# Fitting a nanobody to a cupin domain

A glutamine in a loop of the target, a Cupin type-2 domain-containing protein, is the meeting point for all the binding loops (CDRs) of the starting nanobody. Around it, the site offers hydrophobic side chains, charged groups and exposed backbone.

Target sequence: MKQSLHEIPSTPLQAGEGASMQMLISSQTAPHFAMRKFVIKKEGFMPFHTNTVEHEQYVLKGKARVRMGDESFIAQKDDILFIPAGVAHSYHVIGDEDYEFLCLVPNQEDTIAMVKTGGQGCGC

Starting nanobody: QLQLVESGGGLVQAGGSMRLSCAASGTISNLVAGWHRQAPGKQRELVAKIFGDYTKPDDSVKGRFTISRDNTKNTVYLQMNSLKVEDTAVYYCAALEFYGDEWDYWGQGTQVTVSS

The predicted pose of the binder on its target:
Amino acid sequence: MKQSLHEIPSTPLQAGEGASMQMLISSQTAPHFAMRKFVIKKEGFMPFHTNTVEHEQYVLKGKARVRMGDESFIAQKDDILFIPAGVAHSYHVIGDEDYEFLCLVPNQEDTIAMVKTGGQGCGC
Amino acid sequence: QLQLVESGGGLVQAGGSMRLSCAASGTISNLVAGWHRQAPGKQRELVAKIFGDYTKPDDSVKGRFTISRDNTKNTVYLQMNSLKVEDTAVYYCAALEFYGDEWDYWGQGTQVTVSS
Repeated sequence: MKQSLHEIPSTPLQAGEGASMQMLISSQTAPHFAMRKFVIKKEGFMPFHTNTVEHEQYVLKGKARVRMGDESFIAQKDDILFIPAGVAHSYHVIGDEDYEFLCLVPNQEDTIAMVKTGGQGCGC
Repeated sequence: QLQLVESGGGLVQAGGSMRLSCAASGTISNLVAGWHRQAPGKQRELVAKIFGDYTKPDDSVKGRFTISRDNTKNTVYLQMNSLKVEDTAVYYCAALEFYGDEWDYWGQGTQVTVSS
């Protein structure tokens, strides 16, 4: 199966500001893991939350301040992130570009929980 | 199936206040929750949303309406102050999954009528 990115609809997300997702390879095609692409607009964010599945990420474009557990760092193009299951994380876009990344997750049930600290615009 | 039931609507004079409640049949703390409204002859529009500690009112009601929730009661609230006649509408509670693309869960709606 081959698809071009332009053929895949982008889904705006209500959790955060300026975030959207494209489901590139879903559990309907692949048995073990899904591939998703996220875009967070300049000045946007995704709130601090946990997932019950791990995430493997590759940053395609832009820069974001990422909080992961008790640590904070800047992620940028060609960085690779691993977020263990249950570890809280958030993204706040910095600089003058949108933040774009690939995100691979296992095809398991994923329970998402919001964590206090979201939406305040802090550089944590 | 998660069920949402609104209450607290009714008749109020312009400049008044009203609080809407949305009781959920199950856990709502993991969902994005929101209030929508539909005035006669208009399309349904998002009024305010909440996820985690983050709240976002629509610009048209910013400073007048506040969304909040009580996770121990699985209840979402909309506090409406300084009400105007143009706020007259049926108000709907809604929710969706974190990665969801559409509001999947809807209440039946509660009428709010603002009279001069």

All structures and outcomes here are computed, so "better" and "worse" describe predicted interface quality, untested by experiment. Residues are numbered sequentially along each chain, without an antibody numbering scheme. Each design builds on the best design so far and is compared with it.

## Design 1

What does F51L, in CDR2, do to the starting nanobody?

Prediction: The design is predicted to bind better and becomes the best design so far. Binder Phe51 lies against target Ala15, Gly16, Phe45, Pro47 and Met114, while the smaller leucine keeps Ala15 and Met114. Meanwhile, binder Tyr54 reaches target Gly16, and binder Tyr99 gains a hydrogen bond to target Asn51. Less bulk may let the rest of the interface settle.

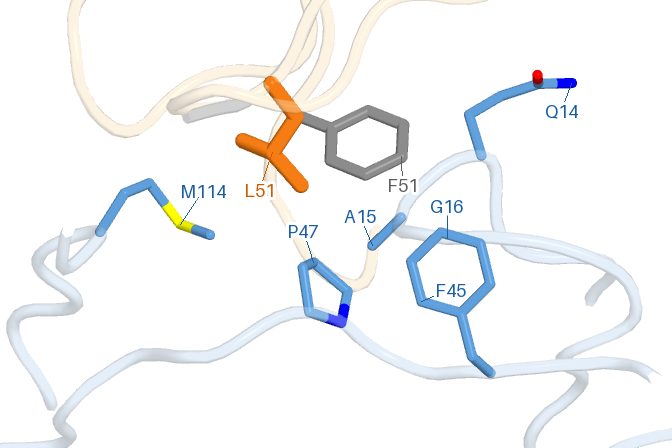
F51L, with the old side chain in gray, the new one in orange, and target residues including Ala15, Phe45 and Met114 in blue. The close-ups each come from a single predicted structure, whose polar contacts are dashed; some don't hold up in repeat predictions, and the text doesn't count them.

## Design 2

How does Y54W+Y99M+D101M, spanning CDR2 and CDR3, fare?

Prediction: It is predicted to bind worse and is dropped. The binder loses the hydrogen bonds from Tyr54 to target Glu17 and from Tyr99 to target Asn51, though both replacements keep some hydrophobic contact. Binder Met101 touches target Thr11, as the aspartate does. The missing hydroxyls are a plausible cause, but no substitution is tested alone.

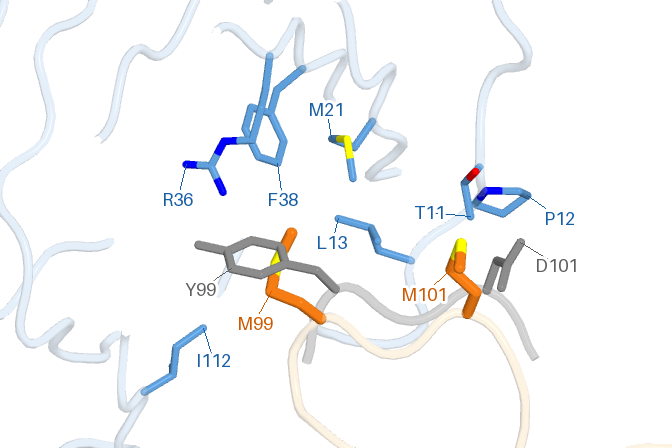
Y99M and D101M, with target residues including Thr11, Leu13, Phe38 and Ile112.

## Design 3

What follows from N30V in CDR1?

Prediction: This design is predicted to bind far worse, so Asn30 stays. The binder's asparagine forms a hydrogen bond with the backbone of target Ile112, in a strand. Valine has no polar side-chain group and only grazes that residue, which suggests that the bond matters.

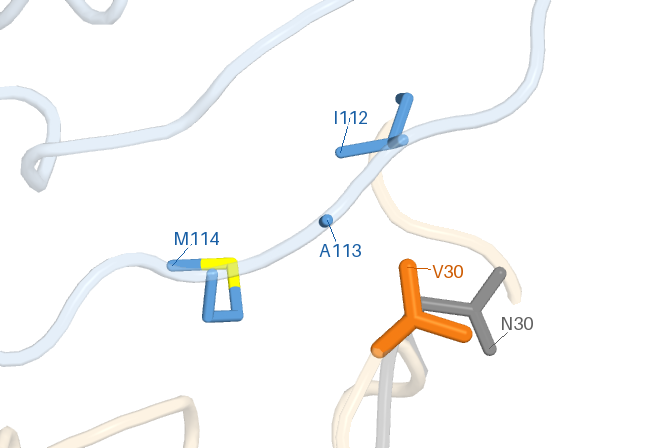
N30V beside target Ile112, Ala113 and Met114.

## Design 4

What happens when L51W puts a double ring into CDR2?

Prediction: The nanobody is predicted to bind far worse, and Leu51 is kept. Leucine fits against target Ala15 and Met114, whereas the tryptophan version cannot be placed reliably on the target. Since leucine also outperforms phenylalanine, space here is probably limited.

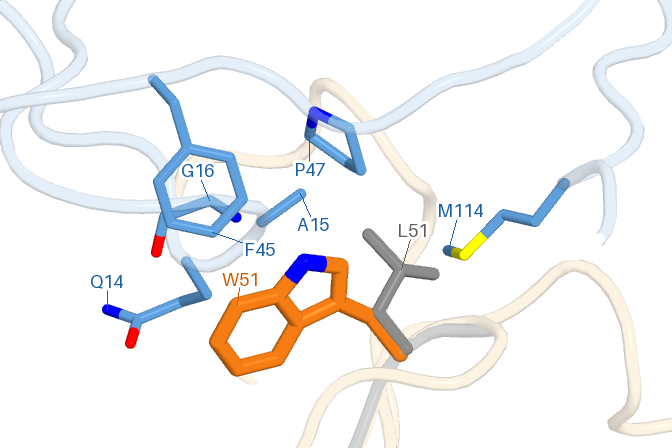
L51W, with target residues including Ala15, Pro47 and Met114.

## Design 5

How does the interface respond to D53T in CDR2?

Prediction: The design is predicted to bind worse and is set aside. Binder Asp53 only brushes target Lys116 and Thr117, and threonine retains just a faint contact with Lys116. Binder Tyr54 also stops resting against target Glu17. Removing a negative charge near the lysine may contribute.

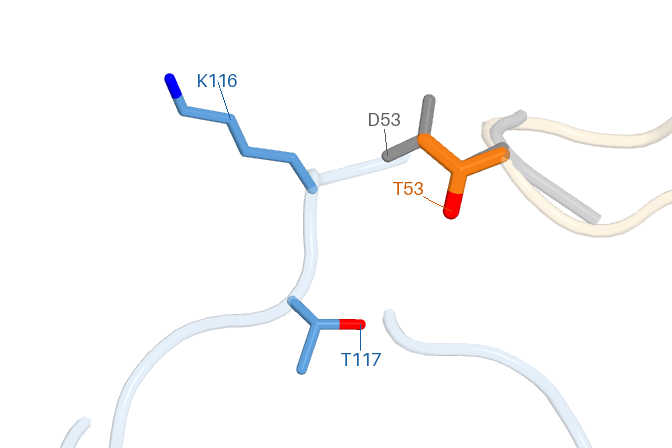
D53T near target Lys116 and Thr117.

## Design 6

What comes of exchanging one aromatic side chain for another with Y99W?

Prediction: With tryptophan, the design is predicted to bind far worse, so Tyr99 remains. This binder tyrosine nestles against target Met21, Phe38 and Ile112 while hydrogen-bonding to Asn51. The variant yields no trustworthy arrangement of the complex, perhaps because tryptophan is too wide and lacks the hydroxyl.

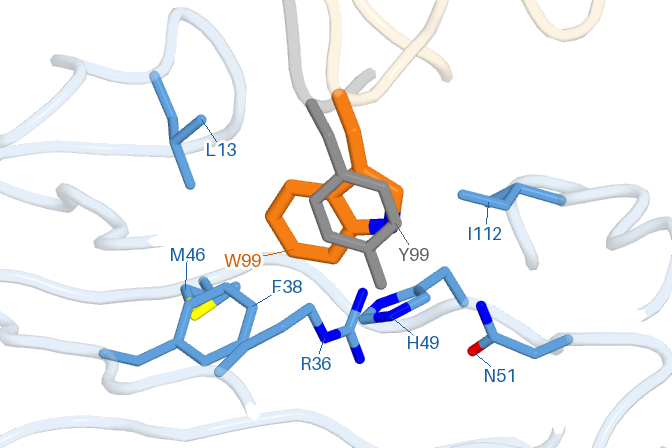
Y99W, with target residues including Phe38, Asn51 and Ile112.

## Design 7

What is the combined effect of G52S+Y99R+W103Q?

Prediction: The combination is predicted to bind far worse and is discarded. Beforehand, binder Gly52 skims target Met114, binder Tyr99 sits by target Phe38, and binder Trp103 leans on target Gln14. Afterward, the nanobody's position is too uncertain to read contacts from. Losing the aromatic rings could be costly, but the effects cannot be separated.

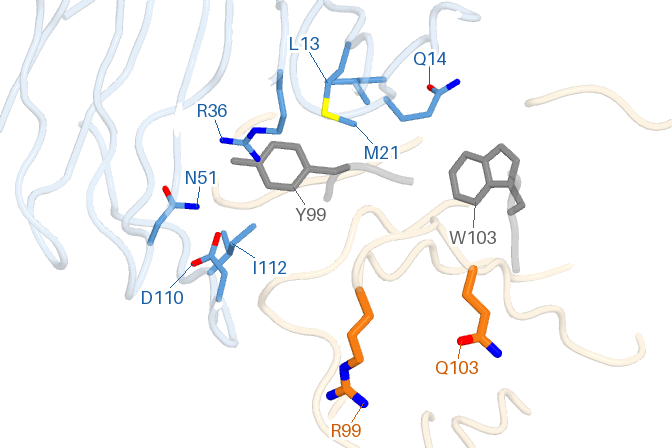
Y99R and W103Q laid onto the earlier design's pose, with target residues including Gln14, Asn51 and Ile112.

## Design 8

Where does K49T, in CDR2, lead?

Prediction: It gives a design predicted to bind worse, and Lys49 is retained. The binder's lysine hydrogen-bonds to the target's Gln14 side chain and the backbone of Gln14 and Gly16, and forms a salt bridge with Glu17. Threonine scarcely reaches Gln14, and seems to lack the length and charge this loop suits.

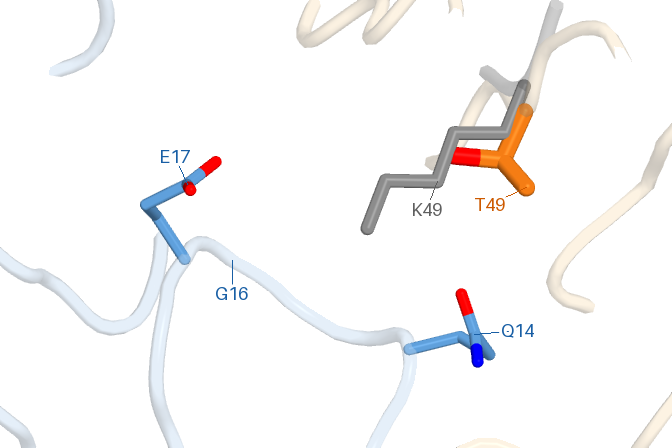
K49T facing target Gln14, Gly16 and Glu17.

## Design 9

How do the polar substitutions D53E+K56R+D101S turn out?

Prediction: The resulting design is predicted to bind better, and all three are carried forward. Longer than aspartate, binder Glu53 lies along target Lys116 and hydrogen-bonds to the side chain and backbone of Thr117. Binder Arg56 preserves the salt bridge to target Glu17 and adds packing against it, while binder Ser101 still touches target Thr11. The added reach may outweigh binder Tyr54's lost contact with target Gly16, though the credit belongs to the set.

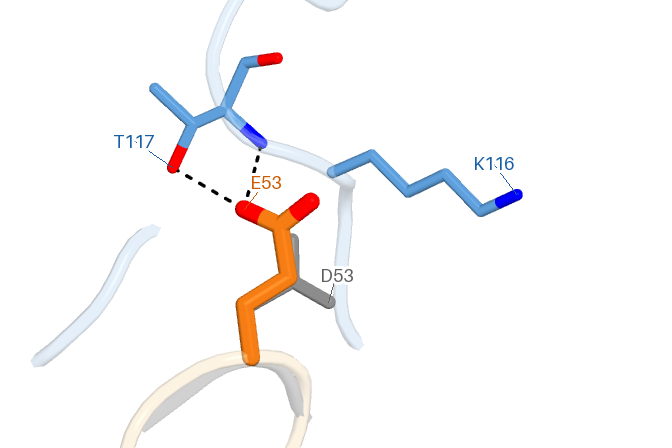
D53E with target Lys116 and Thr117.

## Design 10

What does removing a CDR1 hydroxyl with S29A do?

Prediction: The design is predicted to bind about as well as before, and Ser29 stays. Either side chain has only a glancing contact with target Met114. Binder Asn30 gains contacts along target Ile112 to Met114, but these bring no evident benefit.

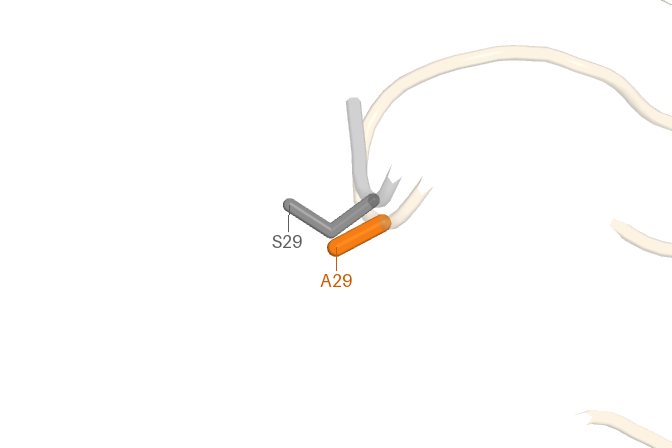
S29A, with no target residue close enough to be drawn.

## Design 11

How does a branched hydrophobic side chain, introduced by Y99I, compare?

Prediction: The nanobody is predicted to bind far worse, and the substitution is dropped. Binder Tyr99 presses against target Phe38 and Ile112 and bonds to Asn51, while isoleucine merely grazes Leu13 and Ile112. Binder Asn30 also shifts its hydrogen bond from the target's Ile112 backbone to that of Met114. Hydrophobicity alone appears insufficient at position 99.

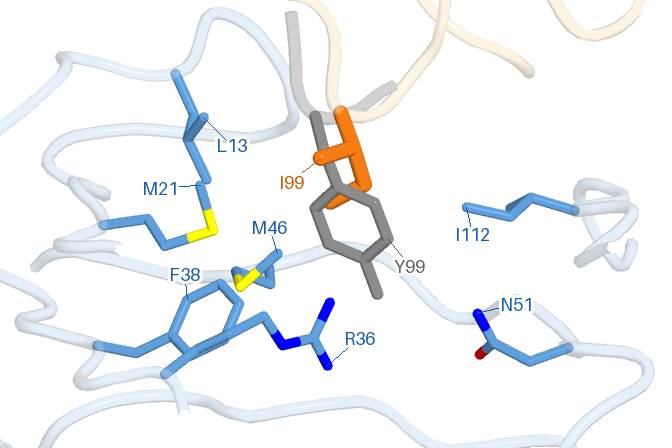
Y99I, with target residues including Leu13, Phe38, Asn51 and Ile112.

## Design 12

What if Y99K places a long, charged side chain there?

Prediction: This too is predicted to bind far worse, leaving Tyr99 in place. The binder's lysine touches target Ile112 and hydrogen-bonds to the Asp110 backbone, but gives up Phe38 and Asn51. Binder Phe98 also loses target Met46. The new bond apparently cannot make up for the ring and its hydroxyl.

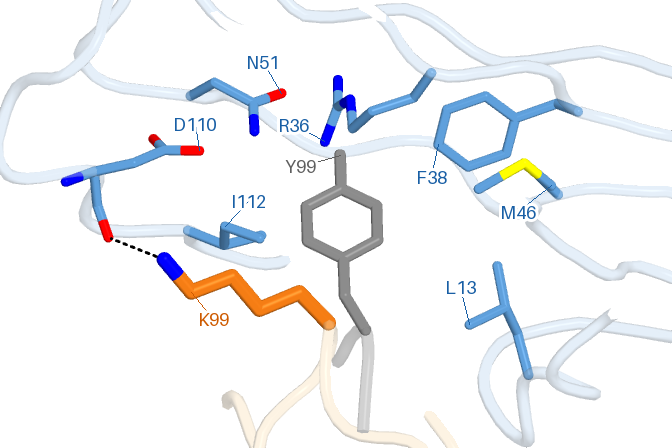
Y99K, with target residues including Phe38, Asn51, Asp110 and Ile112.

## Design 13

What results from shortening a CDR2 side chain with E53S?

Prediction: The design is predicted to bind worse, so Glu53 is kept. Serine hardly meets target Thr117, losing the glutamate's hydrogen bonds there and its contact with Lys116. This single substitution supports the idea that length, negative charge or both are useful at binder position 53.

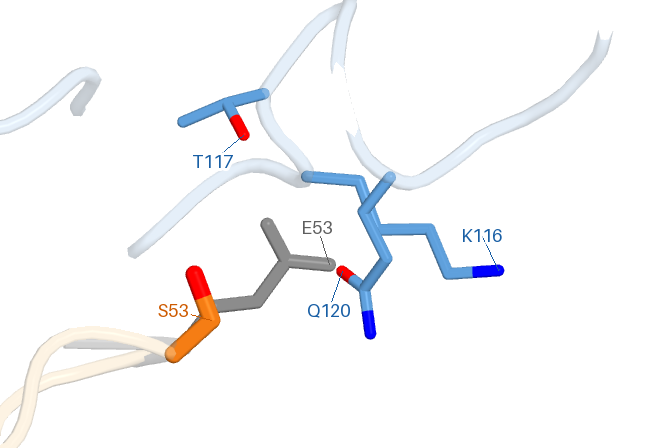
E53S near target Lys116, Thr117 and Gln120.

## Design 14

And what results from shortening a CDR3 side chain with L96V?

Prediction: This version is predicted to bind better and becomes the best design so far. Valine rests on target Gln14, as leucine does, but contacts change nearby. Binder Gly100 and Ser101 gain backbone hydrogen bonds to Gln14, and Ser101 bonds to the backbone of target Pro12 while leaving Thr11. Binder Lys49 loses its bond to the Gln14 side chain. The smaller residue may let CDR3 lie closer to the target loop.

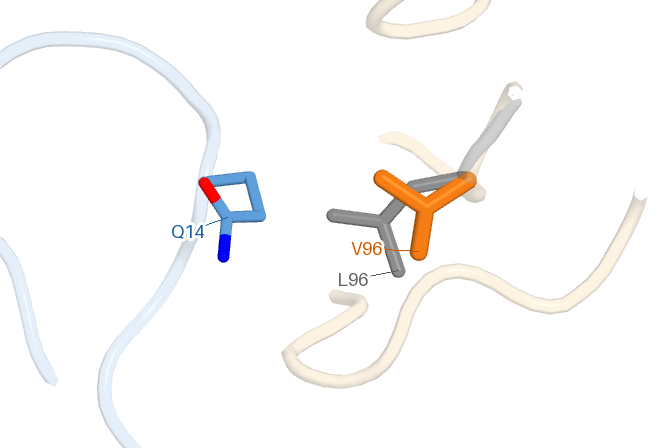
L96V beside target Gln14.

## Design 15

How does V32W+E53L+Y54M, across CDR1 and CDR2, perform?

Prediction: It is predicted to bind far worse and is not kept. In the best design so far, binder Val32 meets target Gln14 and Ala15, binder Glu53 bonds to target Thr117, and binder Tyr54 engages target Glu17 and Phe45. No dependable model of the new complex emerges. Crowding at position 32 and lost hydrogen bonds are both possible causes.

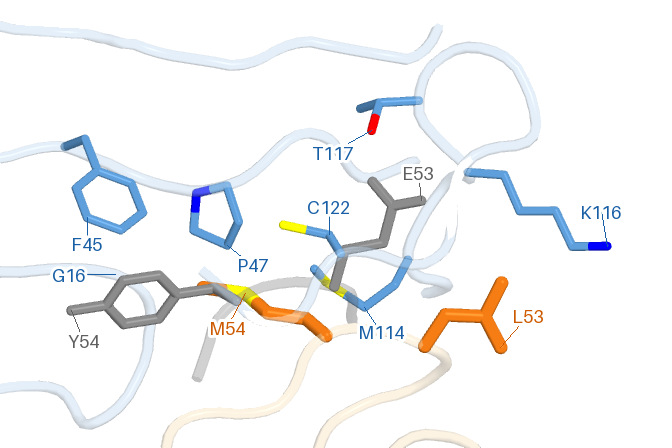
Y54M and E53L, with target residues including Phe45, Lys116 and Thr117.

## Design 16

What changes when G52P stiffens CDR2?

Prediction: The design is predicted to bind worse, and Gly52 remains. Proline makes fuller contact with target Met114, and binder Leu51 reaches target Phe45, but binder Tyr99 loses its hydrogen bond to target Asn51. A constrained backbone may shift the nanobody enough to cancel the value of extra packing.

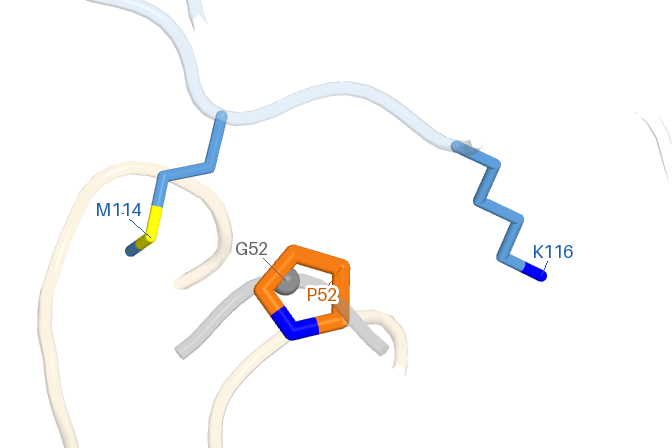
G52P with target Met114 and Lys116.

## Design 17

What does N30L do, given that leucine is close to asparagine in shape?

Prediction: The nanobody is predicted to bind far worse, so Asn30 is retained. Leucine only brushes target Ile112 and Ala113, and the hydrogen bond to the Ile112 backbone disappears. As with valine, the missing amide is the likely cause.

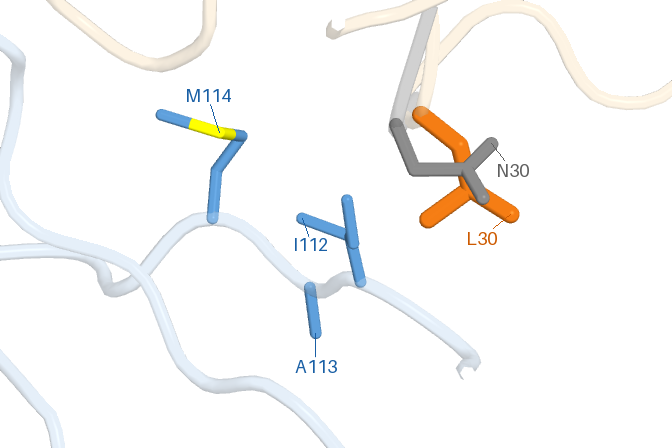
N30L beside target Ile112, Ala113 and Met114.

## Design 18

How does Y99H, with its smaller polar ring, fare?

Prediction: It is predicted to bind worse, and Tyr99 stays. The binder's histidine keeps contact with target Phe38 but loses Ile112 and the bond to Asn51. The setback is milder than with isoleucine or lysine, possibly because a ring still meets Phe38.

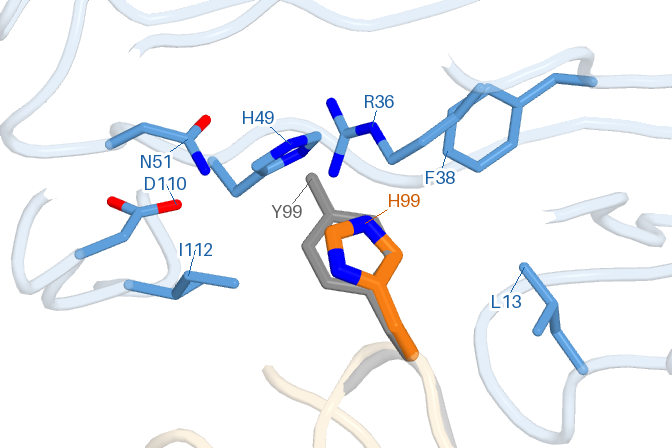
Y99H, with target residues including Phe38, Asn51 and Ile112.

## What this target wants from a binder

The best design overall is design 14, which carries F51L+D53E+K56R+L96V+D101S. It is predicted to bind far better than the starting nanobody, with a confidently modelled interface.

Final sequence: QLQLVESGGGLVQAGGSMRLSCAASGTISNLVAGWHRQAPGKQRELVAKILGEYTRPDDSVKGRFTISRDNTKNTVYLQMNSLKVEDTAVYYCAAVEFYGSEWDYWGQGTQVTVSS

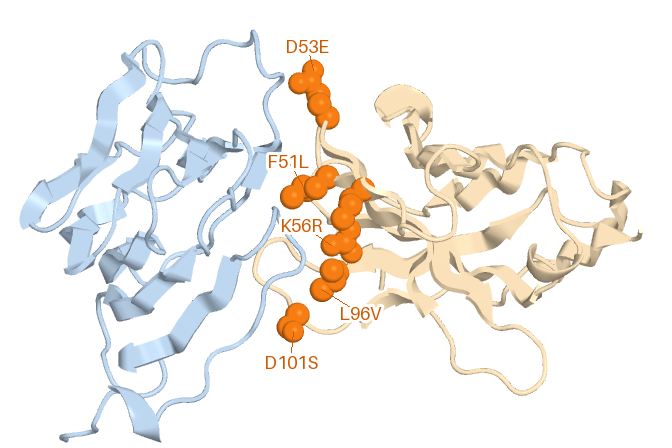
The whole final complex, with the target in pale blue, the binder in pale orange and the side chains that differ from the start as orange spheres.

Against the target's strands, the predictions favor tyrosine at binder position 99, with its ring on target Phe38 and Ile112 and a hydrogen bond to Asn51. They also favor asparagine at 30, bonded to the target's Ile112 backbone. Binder Phe98 packs broadly nearby, though it is never varied.

Along the target's Pro12 to Glu17 loop, they favor a long, positive lysine at binder position 49 and modest hydrophobic residues, leucine at 51 and valine at 96. Binder Tyr54, Arg56 and Ser101 add polar contacts, and Val32 and Trp103 flank target Gln14, but these positions are only changed in combinations. Near target Lys116 and Thr117, glutamate is favored at binder position 53.

The predictions argue against tryptophan at binder positions 51 and 99, aliphatic side chains at 30 and 99, lysine or histidine at 99, short side chains at 49 and 53, and proline at 52.